Residue replacements in a minibinder for prefoldin subunit alpha

The target is prefoldin subunit alpha from Methanotorris.

Target sequence: MNEEEIRQKLAVLETYNQQIQKLQEELVNIGLMKNEINKAIETLEGIKENDEVLFPIGAGAFVKAKVLEKDKVIVGIGANIFVDKNIDEVIKEFKKSVEDIEKAEAKGKEQIENTIKVARKIQKELEKELARIQKEQQEQQQK

Starting binder sequence: SSSNVTLSTFVILFAEVKFPTPEEKKEFVEDIFELREEVNALGNSDDAETKAKKAELIEKFLKKYAKQAASAILLLNIVLQPN

All structures and binding outcomes described here are computed predictions, not measurements.

The first design makes the replacement p.Lys18Leu in helix 1 of the starting binder, where the lysine has no consistent contact with the target. The change is predicted to be advantageous. Leu18 only grazes target Asp100, but binder Phe10 gains contact with target Glu26 and Asn29, and binder Phe14 with target Asp100, while binder Thr9 loses its hydrogen bond to target Glu26. The benefit may therefore come from how the helix settles. This design becomes the template, the best so far, on which further replacements are made.

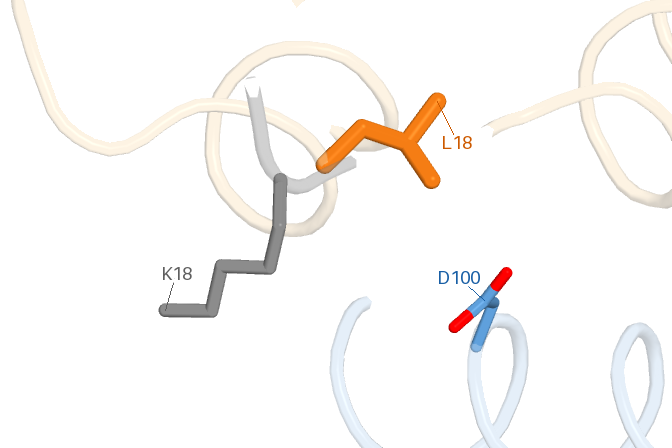
The p.Lys18Leu replacement beside target Asp100, with the old side chain in gray, the new one in orange and the target in blue. The close-ups each come from a single predicted structure, whose polar contacts are dashed; only those that persist from model to model count as bonds in the text.

In p.Thr9Gln + p.Leu76Phe, the original threonine rests against target Glu26, and the leucine, in helix 4, brushes target Ile77 and Gly78. Predicted affinity falls sharply. Gln9 still meets Glu26 and Phe76 lies against Ile77, but binder Ile58 leaves target Ile81. Added bulk may disturb neighboring packing, though either replacement could be responsible.

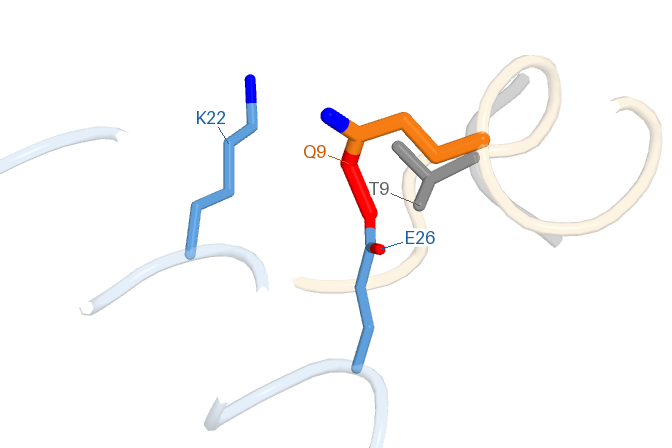
The p.Thr9Gln replacement with target Lys22 and Glu26.

The design p.Phe10Ile + p.Leu74Ile alters a helix 1 ring touching target Glu26, Asn29 and Ile30, and a helix 4 leucine touching target Met33, Ile37 and Ile101. It is predicted to be neutral, and the template stands. Ile10 retains only Ile30, while Ile74 exchanges Ile101 for target Ser97. Both sites seem to accept another hydrophobic shape.

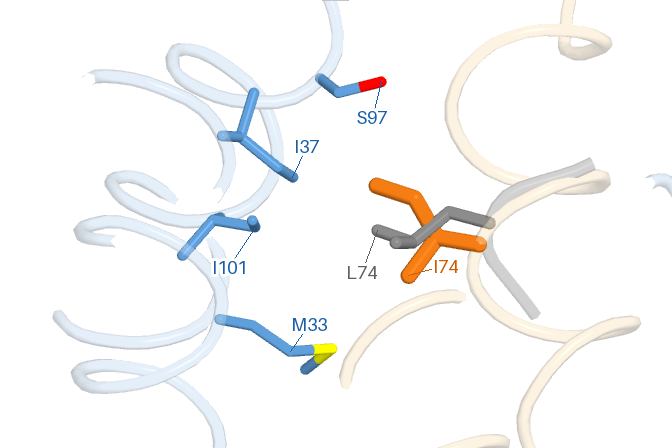
The p.Leu74Ile replacement among target Met33, Ile37, Ser97 and Ile101.

Next comes p.Ser1Ala + p.Leu80Ser. The terminal serine has no regular partner, whereas Leu80 in helix 4 covers target Gly78 and Ala79 and shares a backbone hydrogen bond with Ala79. The pair is predicted to weaken binding. Ala1 skims target Lys22, and Ser80 stays against Gly78 and Ala79, hydrogen bonding to the latter's backbone. A small polar group may be a poor substitute for leucine's nonpolar surface.

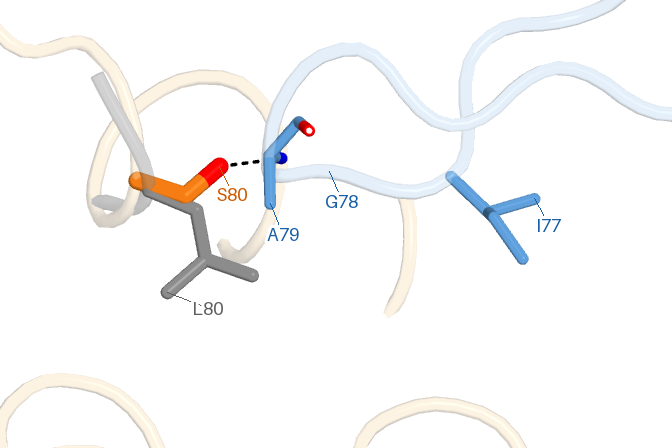
The p.Leu80Ser replacement with target Ile77, Gly78 and Ala79.

The design p.Lys51Leu + p.Leu80Gln changes the same leucine together with a helix 3 lysine that lies along target Ile81. It is predicted to be severely damaging. Leu51 keeps the Ile81 contact, which binder Ala55 joins, but Gln80 loses both packing and backbone bonding with target Ala79. Release of that target loop is a plausible cause, although the lysine's loss may contribute.

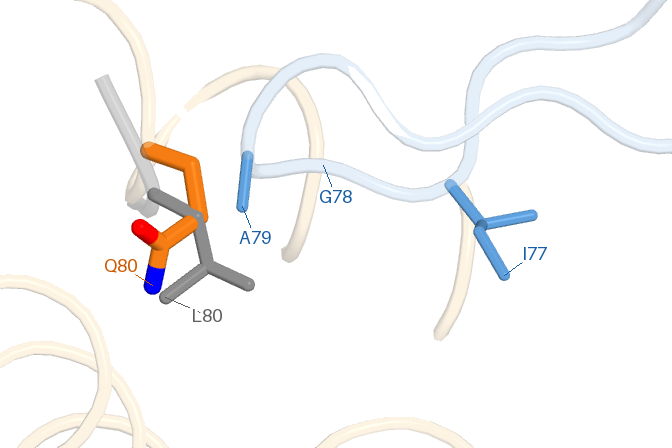
The p.Leu80Gln replacement beside target Ile77, Gly78 and Ala79.

In p.Phe14Ala + p.Leu80Tyr, Leu80 is replaced along with a helix 1 ring seated among target Met33, Asp100, Ile101 and Ala104. Predicted affinity drops steeply. The binder cannot be placed reliably, so its new contacts are unknown. Removing the ring could leave a cavity, and tyrosine could crowd the target loop.

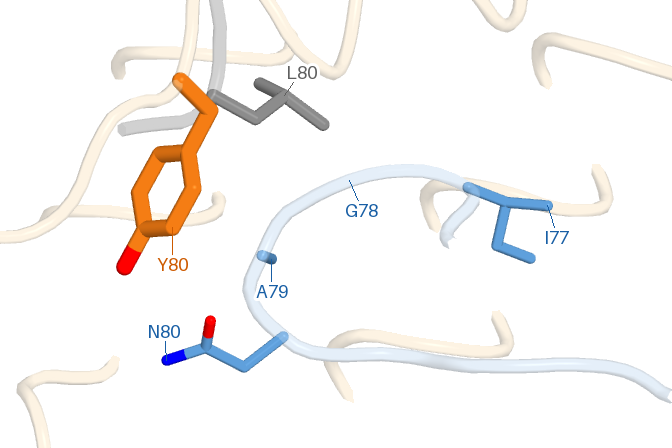
The p.Leu80Tyr replacement with target Ile77, Gly78, Ala79 and Asn80.

The design p.Phe14His + p.Val17Ile changes that ring and the valine a turn away, which touches target Asp100, Lys103 and Ala104. The combination is predicted to be deleterious. His14 loses target Met33 and only skims the ring's other partners, while Ile17 loses Ala104. Binder Thr9 regains its hydrogen bond to target Glu26, but the smaller, more polar histidine probably fills this largely nonpolar site less well.

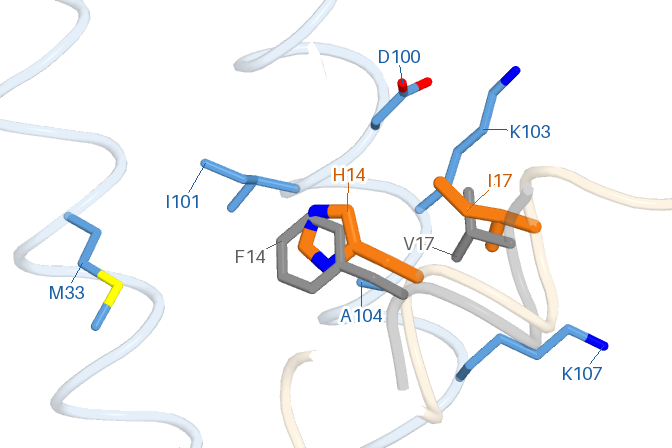
The p.Phe14His + p.Val17Ile replacements with target Met33, Asp100, Ile101, Lys103, Ala104 and Lys107.

In p.Leu13Ala + p.Asn77Leu, the helix 1 leucine initially leans on target Lys107, and the helix 4 asparagine hydrogen bonds to the backbone of target Gly76 and Gly78. This design is predicted to weaken binding greatly. Ala13 just reaches target Ala104. Leu77 contacts target Gly76 and Ile77, but its side chain cannot hydrogen bond, and binder Leu80 also loses its backbone bond to target Ala79. Unpartnered backbone groups and reduced helix packing may both matter.

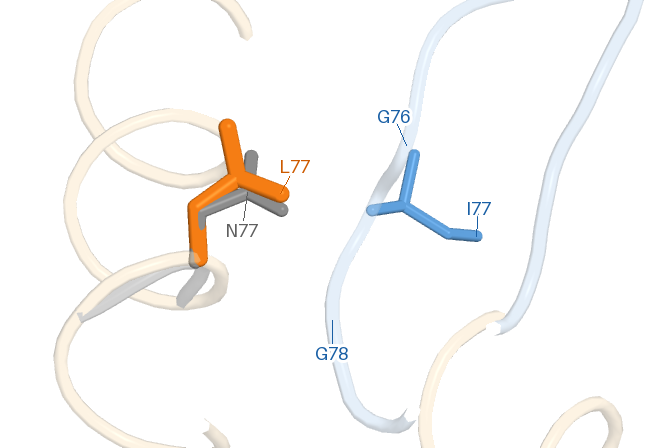
The p.Asn77Leu replacement against target Gly76, Ile77 and Gly78.

The single replacement p.Leu76Phe revisits the leucine that lightly touches target Ile77 and Gly78. Predicted affinity falls. The ring presses on Gly78, binder Asn77 loses its bond to target Gly76, and binder Ala70 loses contact with target Lys96 and its backbone bond to target Ser97. The larger side chain seems to unsettle helix 4. Since the earlier pairing with p.Thr9Gln fares worse still, Gln9 probably adds a penalty there.

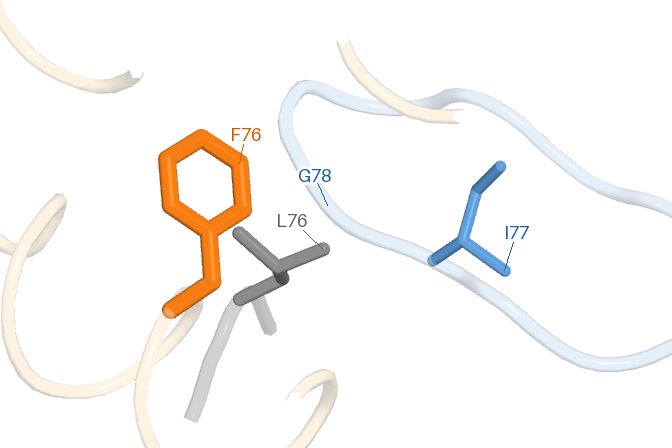
The p.Leu76Phe replacement beside target Ile77 and Gly78.

The design p.Lys54Gly + p.Leu74Met replaces a helix 3 lysine resting on target Ile81 and the leucine facing target Met33, Ile37 and Ile101. It is predicted to be damaging. Met74 preserves the leucine's partners, but Gly54 scarcely reaches Ile81, and binder Lys51 loses it. Glycine, which removes packing surface and tends to destabilize helices, is the likelier cause.

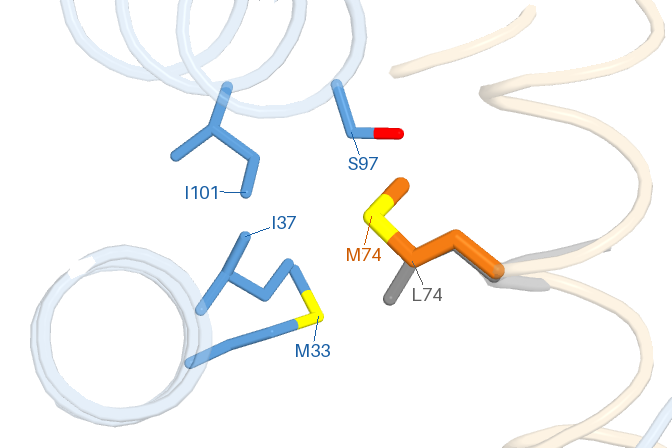
The p.Leu74Met replacement among target Met33, Ile37, Ser97 and Ile101.

In helix 2, p.Val39Asp changes a valine at the fringe of target Ala79. The replacement is predicted to be tolerated, without gain, and is not retained. Asp39 remains just as peripheral, which may explain why its charge matters little.

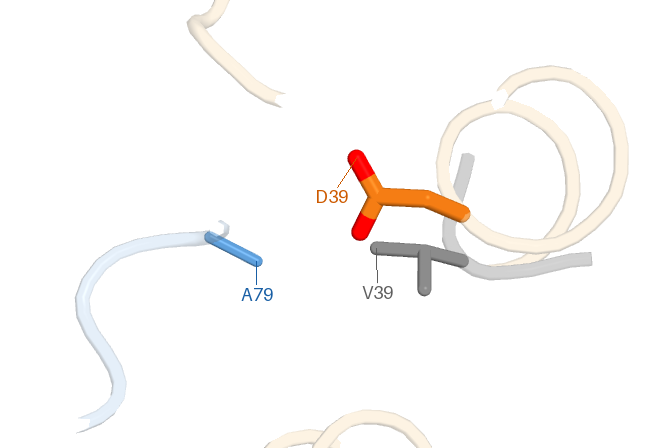
The p.Val39Asp replacement near target Ala79.

The design p.Glu59Tyr + p.Leu74Phe alters a helix 3 glutamate that grazes target Ile77 and Val83, along with Leu74 in its hydrophobic patch. Predicted affinity is essentially unchanged, and the template stays. Tyr59 settles against Ile77 as binder Leu62 loses that contact, and Phe74 keeps target Met33, Ile37 and Ile101. Packing appears to be redistributed without being improved.

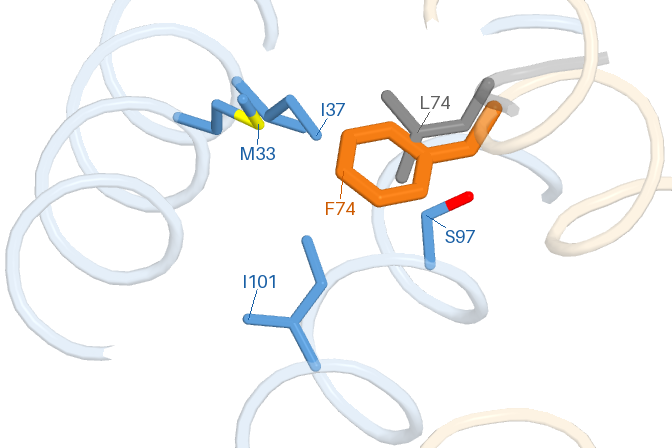
The p.Leu74Phe replacement with target Met33, Ile37, Ser97 and Ile101.

In p.Leu76Val + p.Leu80Phe, both original leucines border the target stretch from Ile77 to Ala79. The pair is predicted to be strongly deleterious. Val76 remains marginal, and Phe80 covers target Gly78 and Ala79 without the backbone hydrogen bond. Binder Ile58 also shifts from target Ile81 to Gly78. Hydrophobicity alone may not suffice at position 80, and valine's lower helix propensity could add to the cost.

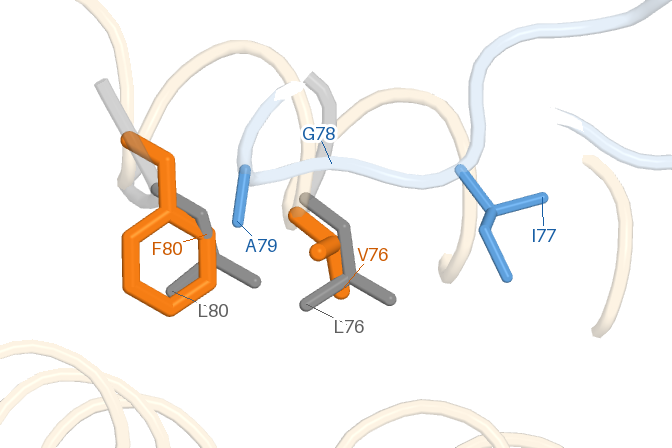
The p.Leu76Val + p.Leu80Phe replacements beside target Ile77, Gly78 and Ala79.

The design p.Thr9Ile + p.Ser71Thr changes the threonine against target Glu26 and a helix 4 serine that hydrogen bonds to target Asp100. It is predicted to strengthen binding. Ile9 spans target Lys22 and Glu26, while Thr71 keeps the Asp100 bond, packs against that residue and also bonds to target Ser97. Isoleucine may suit the aliphatic stems of the charged side chains, and threonine adds a methyl group while keeping a hydroxyl. Their contributions cannot be separated, and both enter the template.

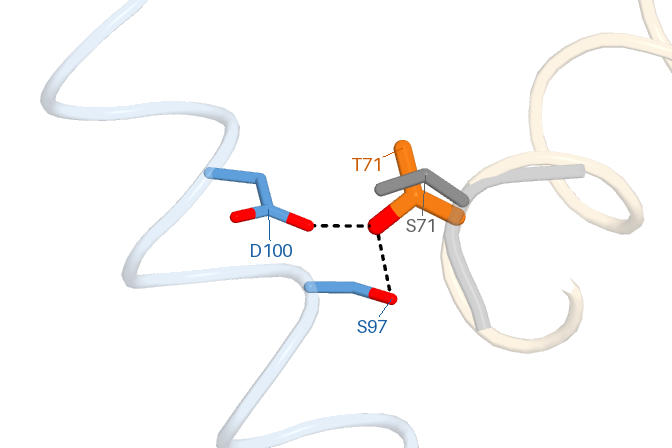
The p.Ser71Thr replacement with target Ser97 and Asp100.

The replacement p.Lys51Arg concerns a lysine lying along target Ile81. It is predicted to be neutral and is not carried forward. Arg51 preserves that contact and adds a hydrogen bond to the backbone of target Asn80, perhaps worth little because water competes for the same groups.

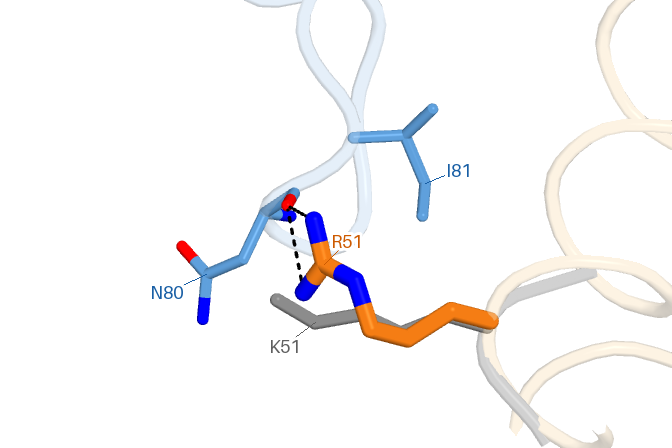
The p.Lys51Arg replacement beside target Asn80 and Ile81.

In p.Ile73Val + p.Asn77Phe, the helix 4 isoleucine contacts target Ile77, and the asparagine bonds to the backbone of target Gly76 and Gly78. Predicted affinity falls. Val73 still meets Ile77, whereas Phe77 rests on Gly76 without hydrogen bonding. As with leucine at binder position 77, nonpolar contact seems unable to replace the amide, although neither replacement is examined alone.

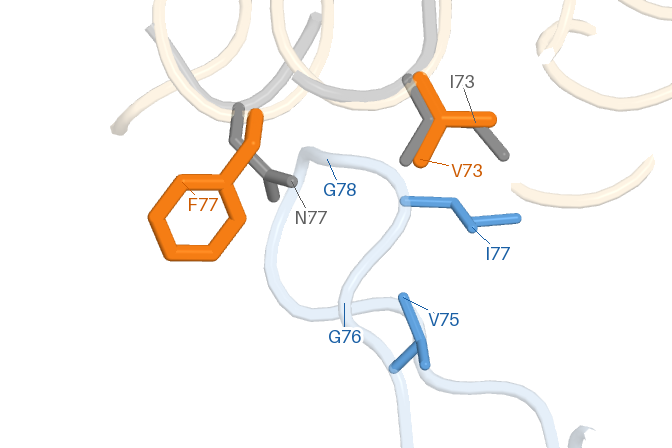
The p.Ile73Val + p.Asn77Phe replacements with target Val75, Gly76, Ile77 and Gly78.

The design p.Thr6Ser + p.Phe10Ile alters helix 1, where Thr6 touches target Glu26 and Phe10 now touches target Glu26, Ile30 and Met33. The pair is predicted to be beneficial and joins the template. Ser6 hydrogen bonds to Glu26, and Ile10 lies against it. Binder Phe14, Ala70 and Leu74 recover contacts with target Asp100, Lys96 and Ile101, respectively, although binder Thr71 loses its bond to target Ser97. The new bond and the smaller side chains may together let the helices seat better.

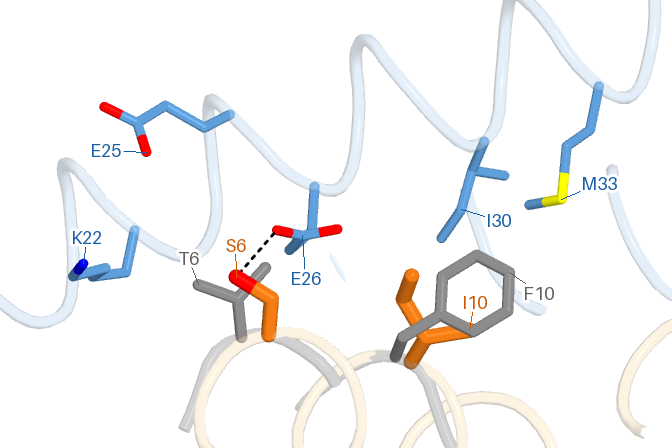
The p.Thr6Ser + p.Phe10Ile replacements with target Lys22, Glu25, Glu26, Ile30 and Met33.

In p.Lys51Arg + p.Leu74Met, the lysine starts against target Ile81 and the leucine against target Ile37 and Ile101. Predicted affinity holds about level, so the template is unchanged. Arg51 again adds a bond to the backbone of target Asn80, and Met74 keeps the leucine's partners. This tolerance of methionine supports the inference that glycine causes the earlier loss with p.Lys54Gly + p.Leu74Met.

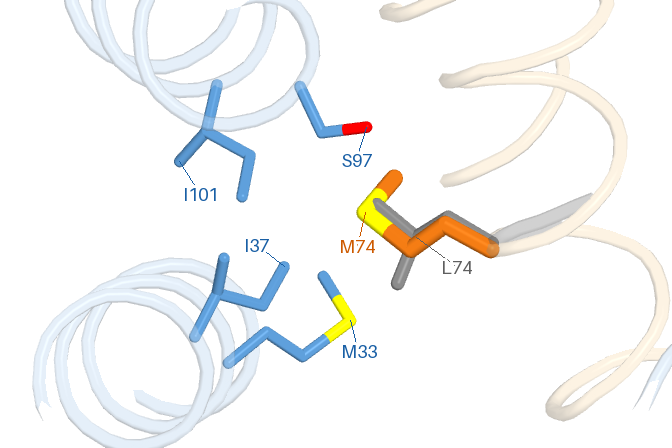
The p.Leu74Met replacement beside target Met33, Ile37, Ser97 and Ile101.

The best design overall carries p.Thr6Ser + p.Thr9Ile + p.Phe10Ile + p.Lys18Leu + p.Ser71Thr. It is predicted to be far better than the starting binder, and its interface is modelled with confidence.

Final binder sequence: SSSNVSLSIIVILFAEVLFPTPEEKKEFVEDIFELREEVNALGNSDDAETKAKKAELIEKFLKKYAKQAATAILLLNIVLQPN

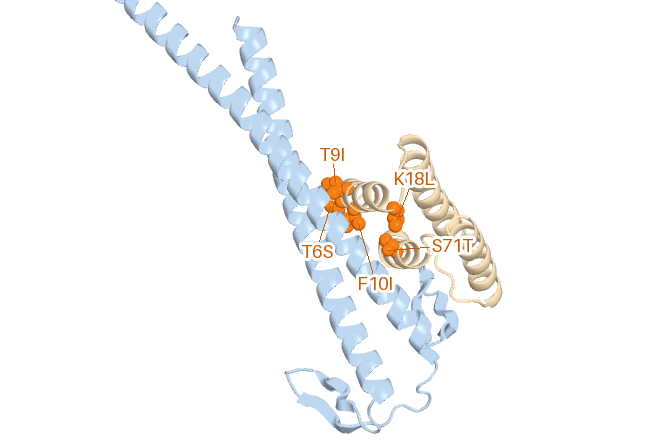
The final complex, with the target in pale blue, the binder in pale orange and side chains that differ from the start as orange spheres.

The predictions favor a binder that engages both the target's helices and its strand and loop segment from Gly76 to Ile81. In binder helix 1, they favor a small hydrogen bond donor at position 6 and branched aliphatic side chains at 9 and 10, all around target Glu26. Farther along, they favor a large nonpolar ring at 14 between the target helices, flanked by Leu13 and Val17, with leucine at 18. In helix 4, threonine at 71 offers a hydroxyl to target Asp100, and position 74 accepts several hydrophobic shapes near target Ile37.

Along the strand and loop, the favored binder presents an asparagine amide at 77 to the target backbone and leucine at 80 to target Gly78 and Ala79. Binder Ile58, Leu62 and Ile73 cover target Ile77, while long side chains, lysine or arginine at 51 and lysine at 54, cover target Ile81. The predictions disfavor phenylalanine at 76. With less certainty, because these replacements come in pairs, they also disfavor glutamine at 9, small or polar residues at 14, glycine at 54, nonpolar residues at 77, and polar or aromatic residues at 80.